# Mutating an antibody Fv against a Mesorhizobium YopX domain protein

The target was a YopX protein domain-containing protein from Mesorhizobium.

Target sequence (residues unprefixed): MGERIIARHKARGDDGTIYDITEIQEFEEHRTVNGEWVRWDGFKRLELDGGGYLNWKGDDAFEIVSTGEIIRKIS

Starting Fv (heavy chain H:, light chain L:, each numbered sequentially): VH: EVQLVESGGGLVQPKGSLKLSCAASGFTFSSYLMNWVRQAPGKGLEWVARILTKSNNYVTYYADSVKDRFTISRDDSQSMLYLQMNNLKTEDTAMYYCVRINGDYWGQGTSVTVSS VL: DIQMTQSPASLSASVGETVTITCRASGNIGHYLAWFQQKQGKSPQLLVYNAVILADGVPSRFSGSGSGTQYSLKINSLQPEDFGSYYCQHYYRFSLTFGGGTKLEIK

Folding the sequences together gives this model.
């Protein structure tokens, strides 16, 4: 199982805190019995750069999984 | 919007054959690995087969229960996924679902009944 | 392959109640775990992935938890539309493996 960064976002909480967010693509790779490498993408996820997961809340907001706080995308 | 529409199910006798189709739309089909998952009446979900993309040489994987009898294939130019089912058994009776990647989208299913 | 043991197999609850469904893996699958909802007569739909992340459009009354080998799906304040079957699934490695399912019925 592997991961790659595909985007970065910023969001602002109600108290003005700025959050840095990394969008990650999960992928699987392995060698087949014929010796060929295969790789395929799985789910995407959002993480706070300080740790923790986010839920998408439409196009312009995120929800911090651990706290339930809604933060607004600014970039 | 992502849509997956299965067809080709029906009633078939044991040792018979049937080919299922799944028409995909609303996304770049050729960029996604695809699966078949089945559900026997009143039972849980069972993964059947997977096919990778062209960049991975269309490599396939099968559940042990269907290996050597079922063949998954795809036609990227037509955005179609297929399941050729040969030497059918009564335990293959199920609703068959077309499923993208790890299950982010599912079709509505097509029913296969294998009975004398 | 890693097996998934899901419990309970069935559960009766009333609208407004909170329920928890559990899933145990026979080996460490980290956070490569998903939950699916299947309403009567419909196809399954993704609810949760990475053990804790809600799929797009899923209400916040659903929450997933767990890591390693033990996982739970919690549904707060049940609504009429939440009744149906629930399945856990690991996507660790190149195949999909489902739990046996939990049928959630209205009391």
């Amino acid at each position: 199982m592997g991961e790659r960064i595909i985007a970065r976002h910023k969001a602002r909480g109600d108290d003005g805190t700025i959050y840095d967010i990394t969008e990650i693509q999960e992928f699987e790779e392995h060698r087949t019995v014929n010796g060929e490498w295969v790789r395929w993408d799985g789910f995407k996820r959002l993480e706070l750069d300080g740790g923790g997961y986010l839920n998408w809340k439409g196009d312009d907001a995120f929800e911090i999984v651990s706290t339930g706080e809604i933060i607004r995308k600014i970039s | 919007e992502v849509q997956l529409v299965e067809s080709g199910g029906g009633l078939v006798q044991p040792k018979g054959s049937l080919k299922l189709s799944c028409a995909a739309s609303g996304f770049t089909f050729s960029s996604y690995l695809m699966n078949w998952v089945r559900q026997a009446p009143g039972k849980g979900l069972e993964w059947v087969a997977r096919i990778l993309t062209k960049s991975n040489n269309y490599v396939t994987y099968y559940a042990d229960s269907v290996k050597d009898r079922f063949t998954i294939s795809r036609d990227d130019s037509q955005s179609m996924l297929y399941l050729q089912m040969n030497n059918l058994k009564t335990e293959d009776t199920a609703m068959y679902y077309c499923v993208r990647i790890n299950g982010d989208y599912w079709g509505q299913g097509t029913s296969v009944t294998v009975s004398s | 392959d890693i097996q998934m043991t899901q419990s309970p197999a069935s559960l009766s609850a009333s609208v407004g109640e909170t329920v928890t469904i559990t899933c145990r893996a026979s080996g460490n699958i980290g956070h490569y775990l998903a939950w699916f909802q299947q309403k009567q007569g419909k196809s399954p739909q993704l609810l949760v992935y990475n053990a804790v992340i809600l799929a797009d459009g899923v209400p916040s009354r659903f929450s997933g938890s767990g890591s390693g080998t033990q996982y739970s799906l919690k549904i707060n304040s049940l609504q009429p539309e939440d009744f149906g079957s629930y399945y856990c699934q690991h996507y660790y490695r190149f195949s999909l493996t489902f739990g046996g399912g939990t049928k959630l019925e209205i009391k």

All structures and outcomes here were computed, and none was measured at the bench.

## 1. H:p.Asn56Tyr

In CDR-H2, H:Asn56 lay against Val38 and Arg39 and hydrogen-bonded to the Arg39 backbone. Basically, tyrosine pushed predicted binding sharply downward. The new residue could not be placed reliably, so its contacts offered no explanation. The starting design remained the current lead.

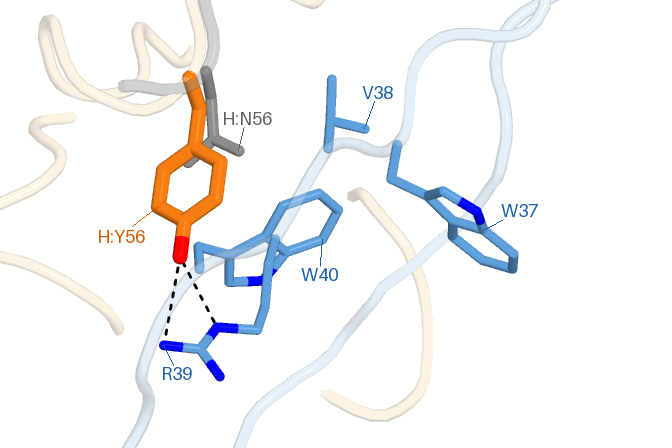
H:p.Asn56Tyr near Val38 and Arg39, with the old side chain gray, the new one orange and target residues blue. Each close-up shows one of several predicted models, with close polar atoms joined by dashes; some don't hold up in repeat predictions, and the text doesn't count them.

## 2. L:p.Asn50Tyr

L:Asn50, in CDR-L2, made a hydrogen bond to Glu26. Tyrosine appeared to improve modelled binding, and this variant became the current lead. It gave up that bond to rest against Arg45 and Tyr53, while L:Tyr32 gained a hydrogen bond to Glu3. An aromatic ring probably covered the flat arginine and tyrosine surfaces better than a small amide could.

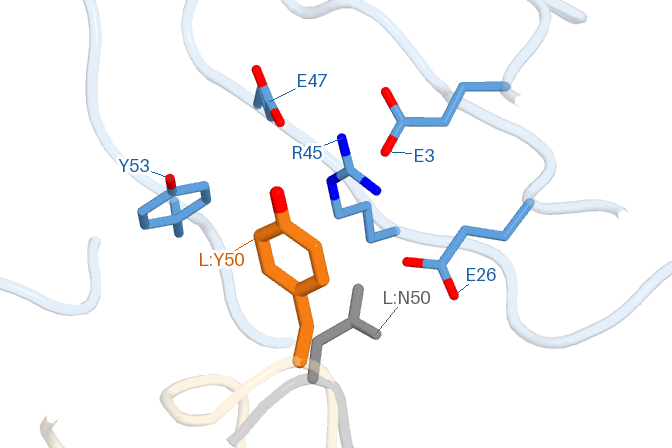
L:p.Asn50Tyr with Glu3, Glu26, Arg45 and Tyr53.

## 3. L:p.Tyr49Asn

The framework residue L:Tyr49 touched Phe43 and hydrogen-bonded to Trp56 and the Lys44 backbone. Asparagine appeared inconsequential for predicted binding and was not kept. It still reached Phe43 but lacked the hydrogen bonds, suggesting that they contributed little overall.

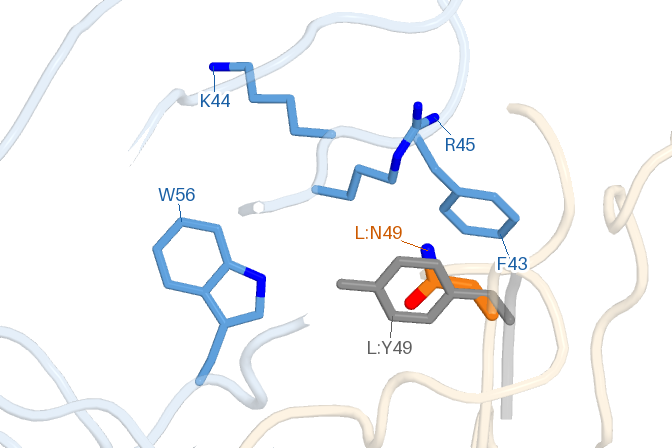
L:p.Tyr49Asn beside Phe43, Lys44 and Trp56.

## 4. L:p.Tyr49Phe

This mutation removed only the hydroxyl of L:Tyr49, the residue contacting Phe43, Lys44 and Trp56. Basically, it moved computed binding neither way, and the current lead stood. The ring stayed on Phe43 without the polar links. Such links often do little more than replace bonds to water, which may have applied here.

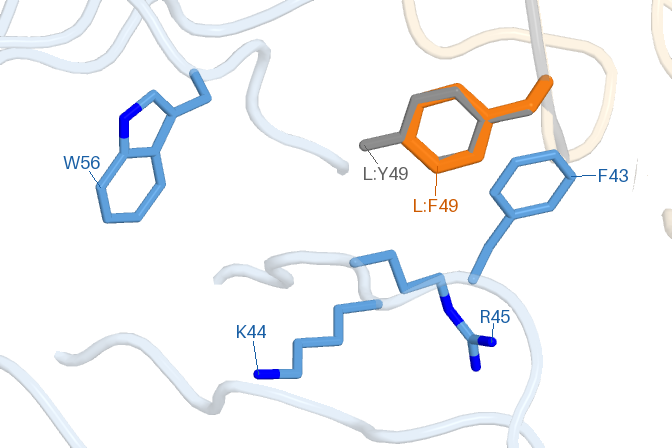
L:p.Tyr49Phe with Phe43, Lys44 and Trp56.

## 5. L:p.Ile53Val

L:Ile53, in CDR-L2, leaned on Arg45 and Tyr53. Shortening it to valine appeared to impair predicted binding, so isoleucine stayed. Valine reached only Tyr53, and neighbouring L:Leu54 lost its packing against Asn55. New contacts from H:Ile101 to Phe43 and from L:Tyr91 to Met1 and Glu26 evidently did not compensate. Isoleucine's extra carbon probably helped seat the loop.

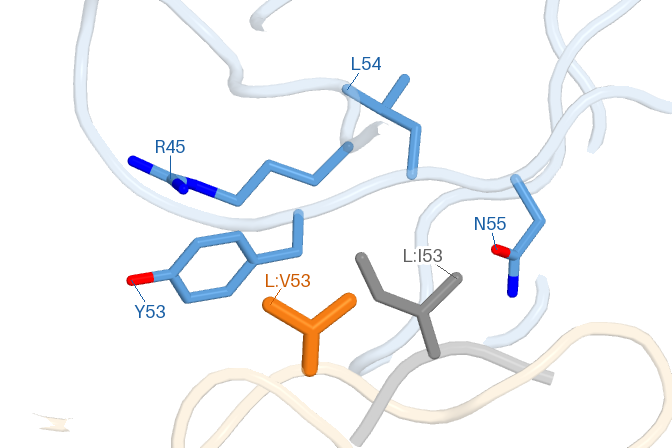
L:p.Ile53Val near Arg45, Tyr53 and Asn55.

## 6. L:p.Tyr49Thr

A short, branched threonine replaced L:Tyr49, which met Phe43 and bonded to Trp56 and the Lys44 backbone. The mutation appeared neutral for modelled binding and was not carried forward. Only the Phe43 contact survived, and it apparently did not require an aromatic partner.

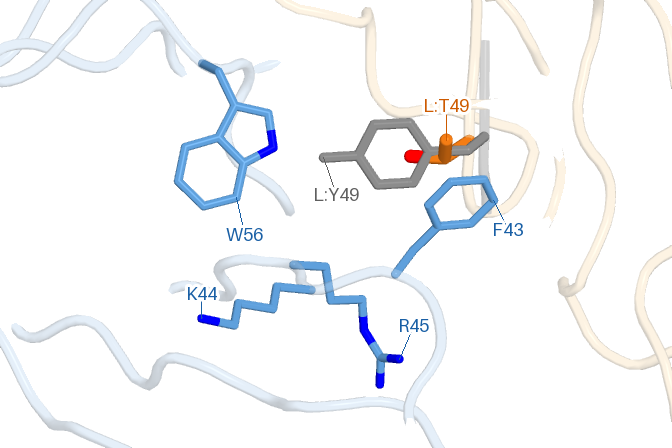
L:p.Tyr49Thr alongside Phe43, Lys44 and Trp56.

## 7. L:p.Tyr49Ser

Serine, smaller still, took the place of L:Tyr49 next to Phe43, Lys44 and Trp56. Basically, it left predicted binding where it was, and the current lead kept tyrosine. Serine touched Phe43 without the hydrogen bonds, and H:Ile101 gained contact with the same ring. With several binder residues sharing Phe43, bulk at this position may have been dispensable.

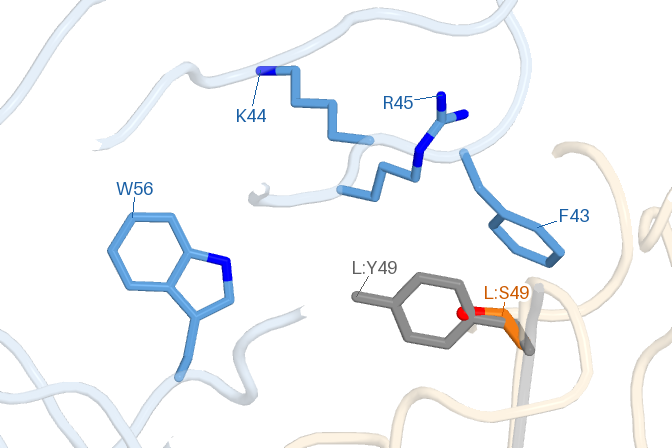
L:p.Tyr49Ser near Phe43, Lys44 and Trp56.

## 8. H:p.Asn56Tyr

This mutation recurred in the current lead carrying L:Tyr50, where H:Asn56 touched Val38 and bonded to the Arg39 backbone. It appeared to weaken computed binding and was dropped. Tyrosine preserved those interactions and added packing against Arg39, so the contacts did not explain the loss. The site may accommodate a large ring poorly.

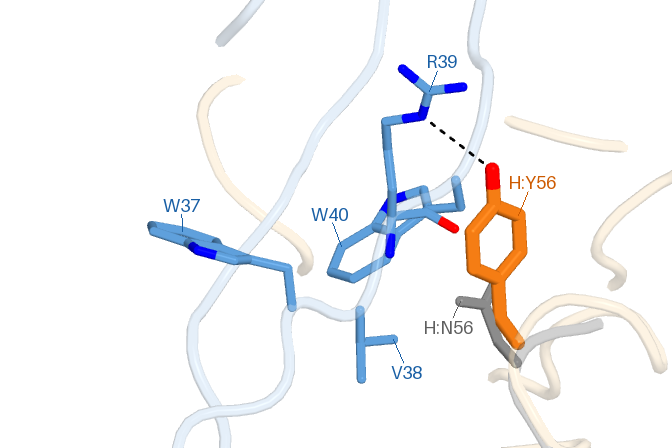
H:p.Asn56Tyr with Trp37, Val38, Arg39 and Trp40.

## 9. L:p.Leu54Phe

L:Leu54, in CDR-L2, nestled against Asn55 and hydrogen-bonded to it through its own backbone. Phenylalanine appeared severely detrimental to predicted binding, and leucine stayed. The backbone bond persisted, but the packing vanished. Most likely the larger, rigid ring could not settle where leucine had fitted.

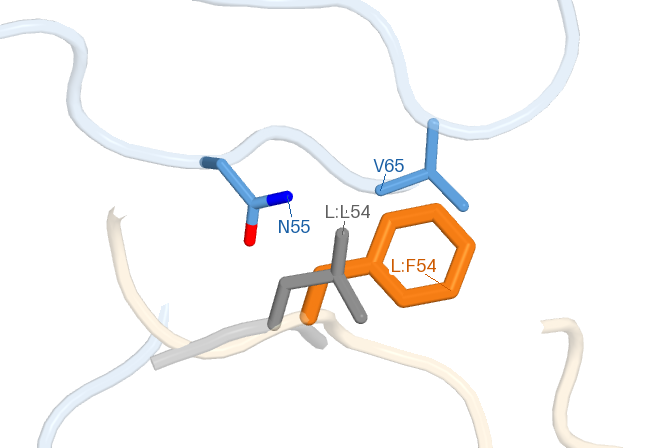
L:p.Leu54Phe beside Asn55 and Val65.

## 10. H:p.Leu33Thr

H:Leu33, in CDR-H1, rested on Trp40. Basically, threonine pushed modelled binding upward, and this variant became the current lead. Threonine still met Trp40, while H:Ile101 gained contact with Phe43. The smaller side chain may have let the heavy chain sit more snugly, although that added contact had also arisen in variants that brought no gain.

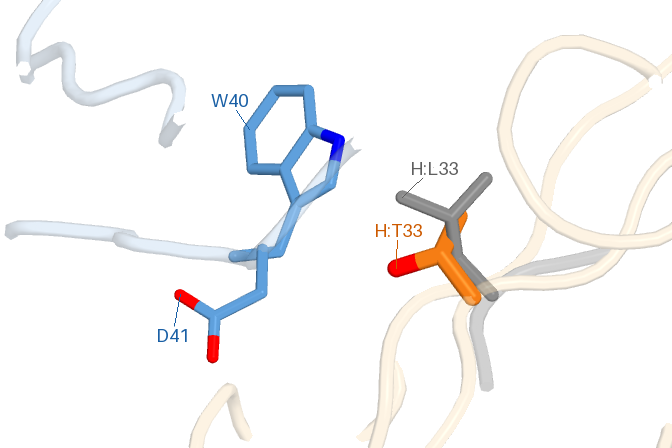
H:p.Leu33Thr with Trp40 and Asp41.

## 11. L:p.Phe94Asp

In CDR-L3, L:Phe94 lay across Glu28, Glu29, His30 and Trp40, with its backbone hydrogen-bonded to Glu28. Aspartate appeared to have essentially no effect on predicted binding and was not adopted. It retained only the Trp40 contact. That tolerance was surprising for an acid placed near glutamates, and suggested that the ring's wider contacts added little.

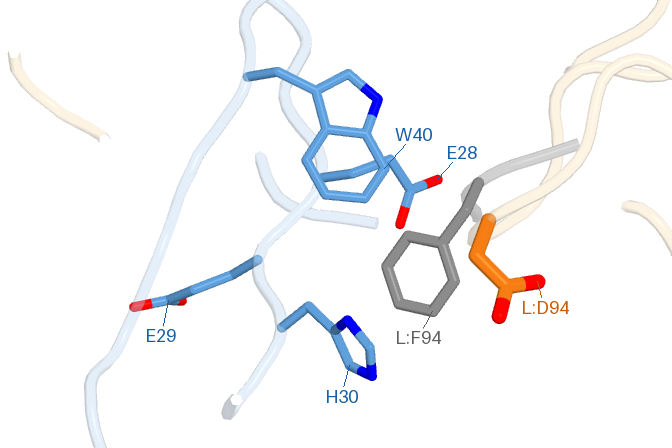
L:p.Phe94Asp near Glu28, Glu29, His30 and Trp40.

## 12. L:p.Tyr50Phe

L:Tyr50 sat against Arg45 and Tyr53. Removing its hydroxyl appeared inconsequential for computed binding, and the current lead kept tyrosine. Phenylalanine made the same contacts, supporting the inference that the ring accounted for the earlier gain over asparagine.

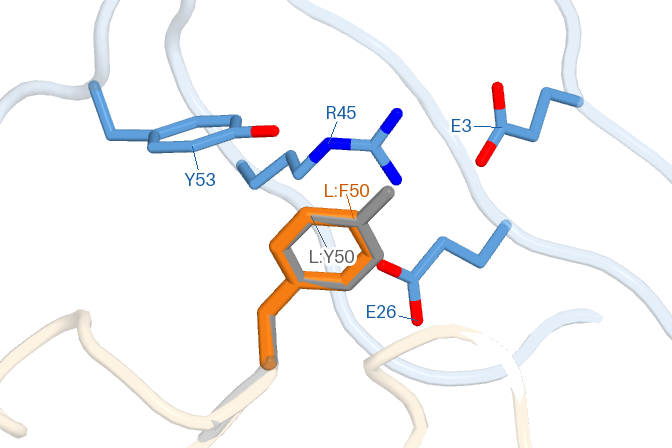
L:p.Tyr50Phe with Glu26, Arg45 and Tyr53.

## 13. H:p.Asn56Val

Here valine replaced H:Asn56, which contacted Val38 and bonded to the Arg39 backbone. Basically, it pushed predicted binding downward, so asparagine stayed. Valine kept Val38 but lost the hydrogen bond. H:Ile101 and H:Asp104 also came off Phe43, and L:Phe94 off His30, although H:Tyr61 gained Trp40. The missing bond may have mattered, but tyrosine had kept it and still fared worse, so asparagine's size and shape probably counted too.

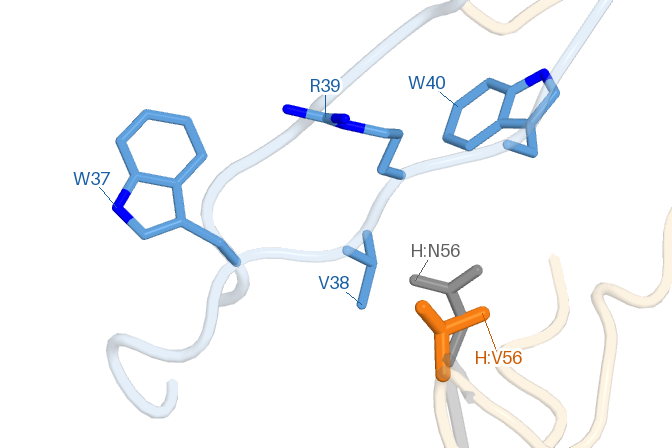
H:p.Asn56Val beside Val38, Arg39 and Trp40.

## 14. L:p.Asp56Leu

L:Asp56, in CDR-L2, only grazed the target's Trp56. Leucine appeared to improve modelled binding, and this variant became the current lead. It made close contact with Trp56 and Lys57. An indole and the aliphatic stem of a lysine probably suited a hydrocarbon better than a carboxylate, which is costly to strip of water.

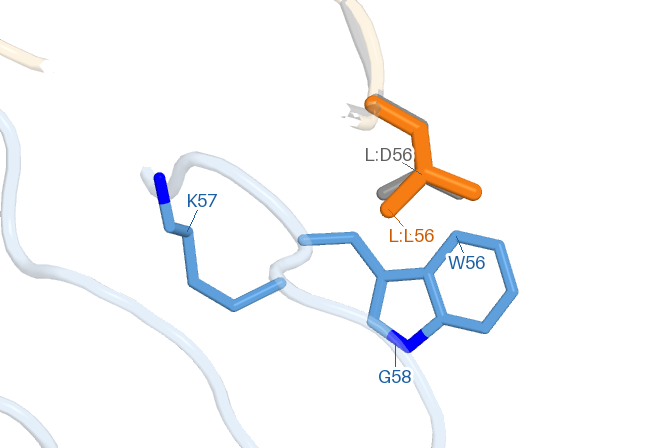
L:p.Asp56Leu with Trp56, Lys57 and Gly58.

## 15. L:p.Tyr91Thr

L:Tyr91, in CDR-L3, pressed against Phe43. Threonine appeared to matter little for predicted binding and was not retained. It left Phe43 and merely brushed Met1 and Glu28. The other residues around Phe43 presumably sufficed.

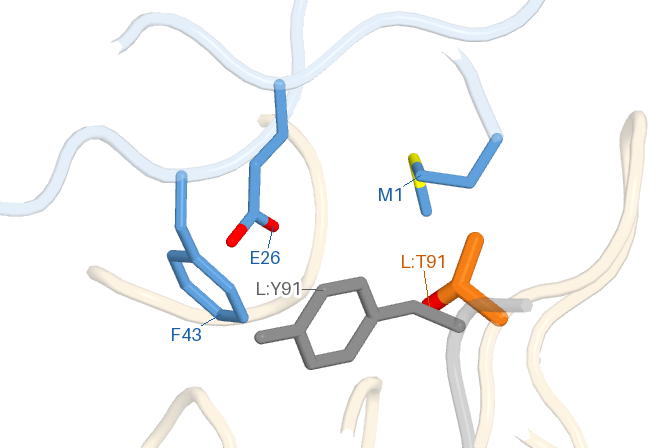
L:p.Tyr91Thr near Met1, Glu26 and Phe43.

## The resulting design

The best design combined H:p.Leu33Thr + L:p.Asn50Tyr + L:p.Asp56Leu. It was predicted to bind far better than the starting Fv, and its interface was modelled with confidence.

Final Fv: VH: EVQLVESGGGLVQPKGSLKLSCAASGFTFSSYTMNWVRQAPGKGLEWVARILTKSNNYVTYYADSVKDRFTISRDDSQSMLYLQMNNLKTEDTAMYYCVRINGDYWGQGTSVTVSS VL: DIQMTQSPASLSASVGETVTITCRASGNIGHYLAWFQQKQGKSPQLLVYYAVILALGVPSRFSGSGSGTQYSLKINSLQPEDFGSYYCQHYYRFSLTFGGGTKLEIK

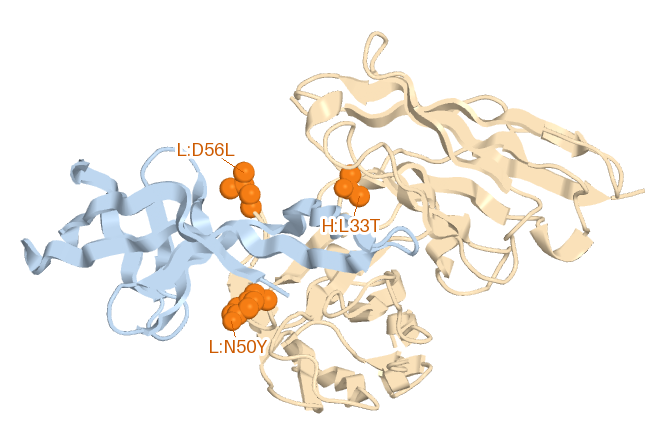
The whole final complex, with the target pale blue, the binder pale orange and side chains that differ from the start as orange spheres.

## What this target wants from a binder

The predictions favored close, largely nonpolar packing along CDR-L2. That meant an aromatic ring at L:50 and isoleucine at L:53 against Arg45 and Tyr53, leucine at L:54 against Asn55, and leucine at L:56 against Trp56 and Lys57. On the heavy chain they favored compact polar residues: threonine at H:33 on Trp40, and asparagine at H:56 by Val38 and the Arg39 backbone.

Phe43 was surrounded by H:Ile101, H:Asn102, H:Asp104, L:Leu46, L:Tyr49 and L:Tyr91. Of these, only the tyrosines were varied, and each could be replaced singly with little predicted change, as could L:Phe94 by Trp40.

The predictions argued against tyrosine or valine at H:56, valine at L:53 and, strongly, phenylalanine at L:54. Extra hydrophobic bulk seemed to help only where the target offered a surface that fitted it.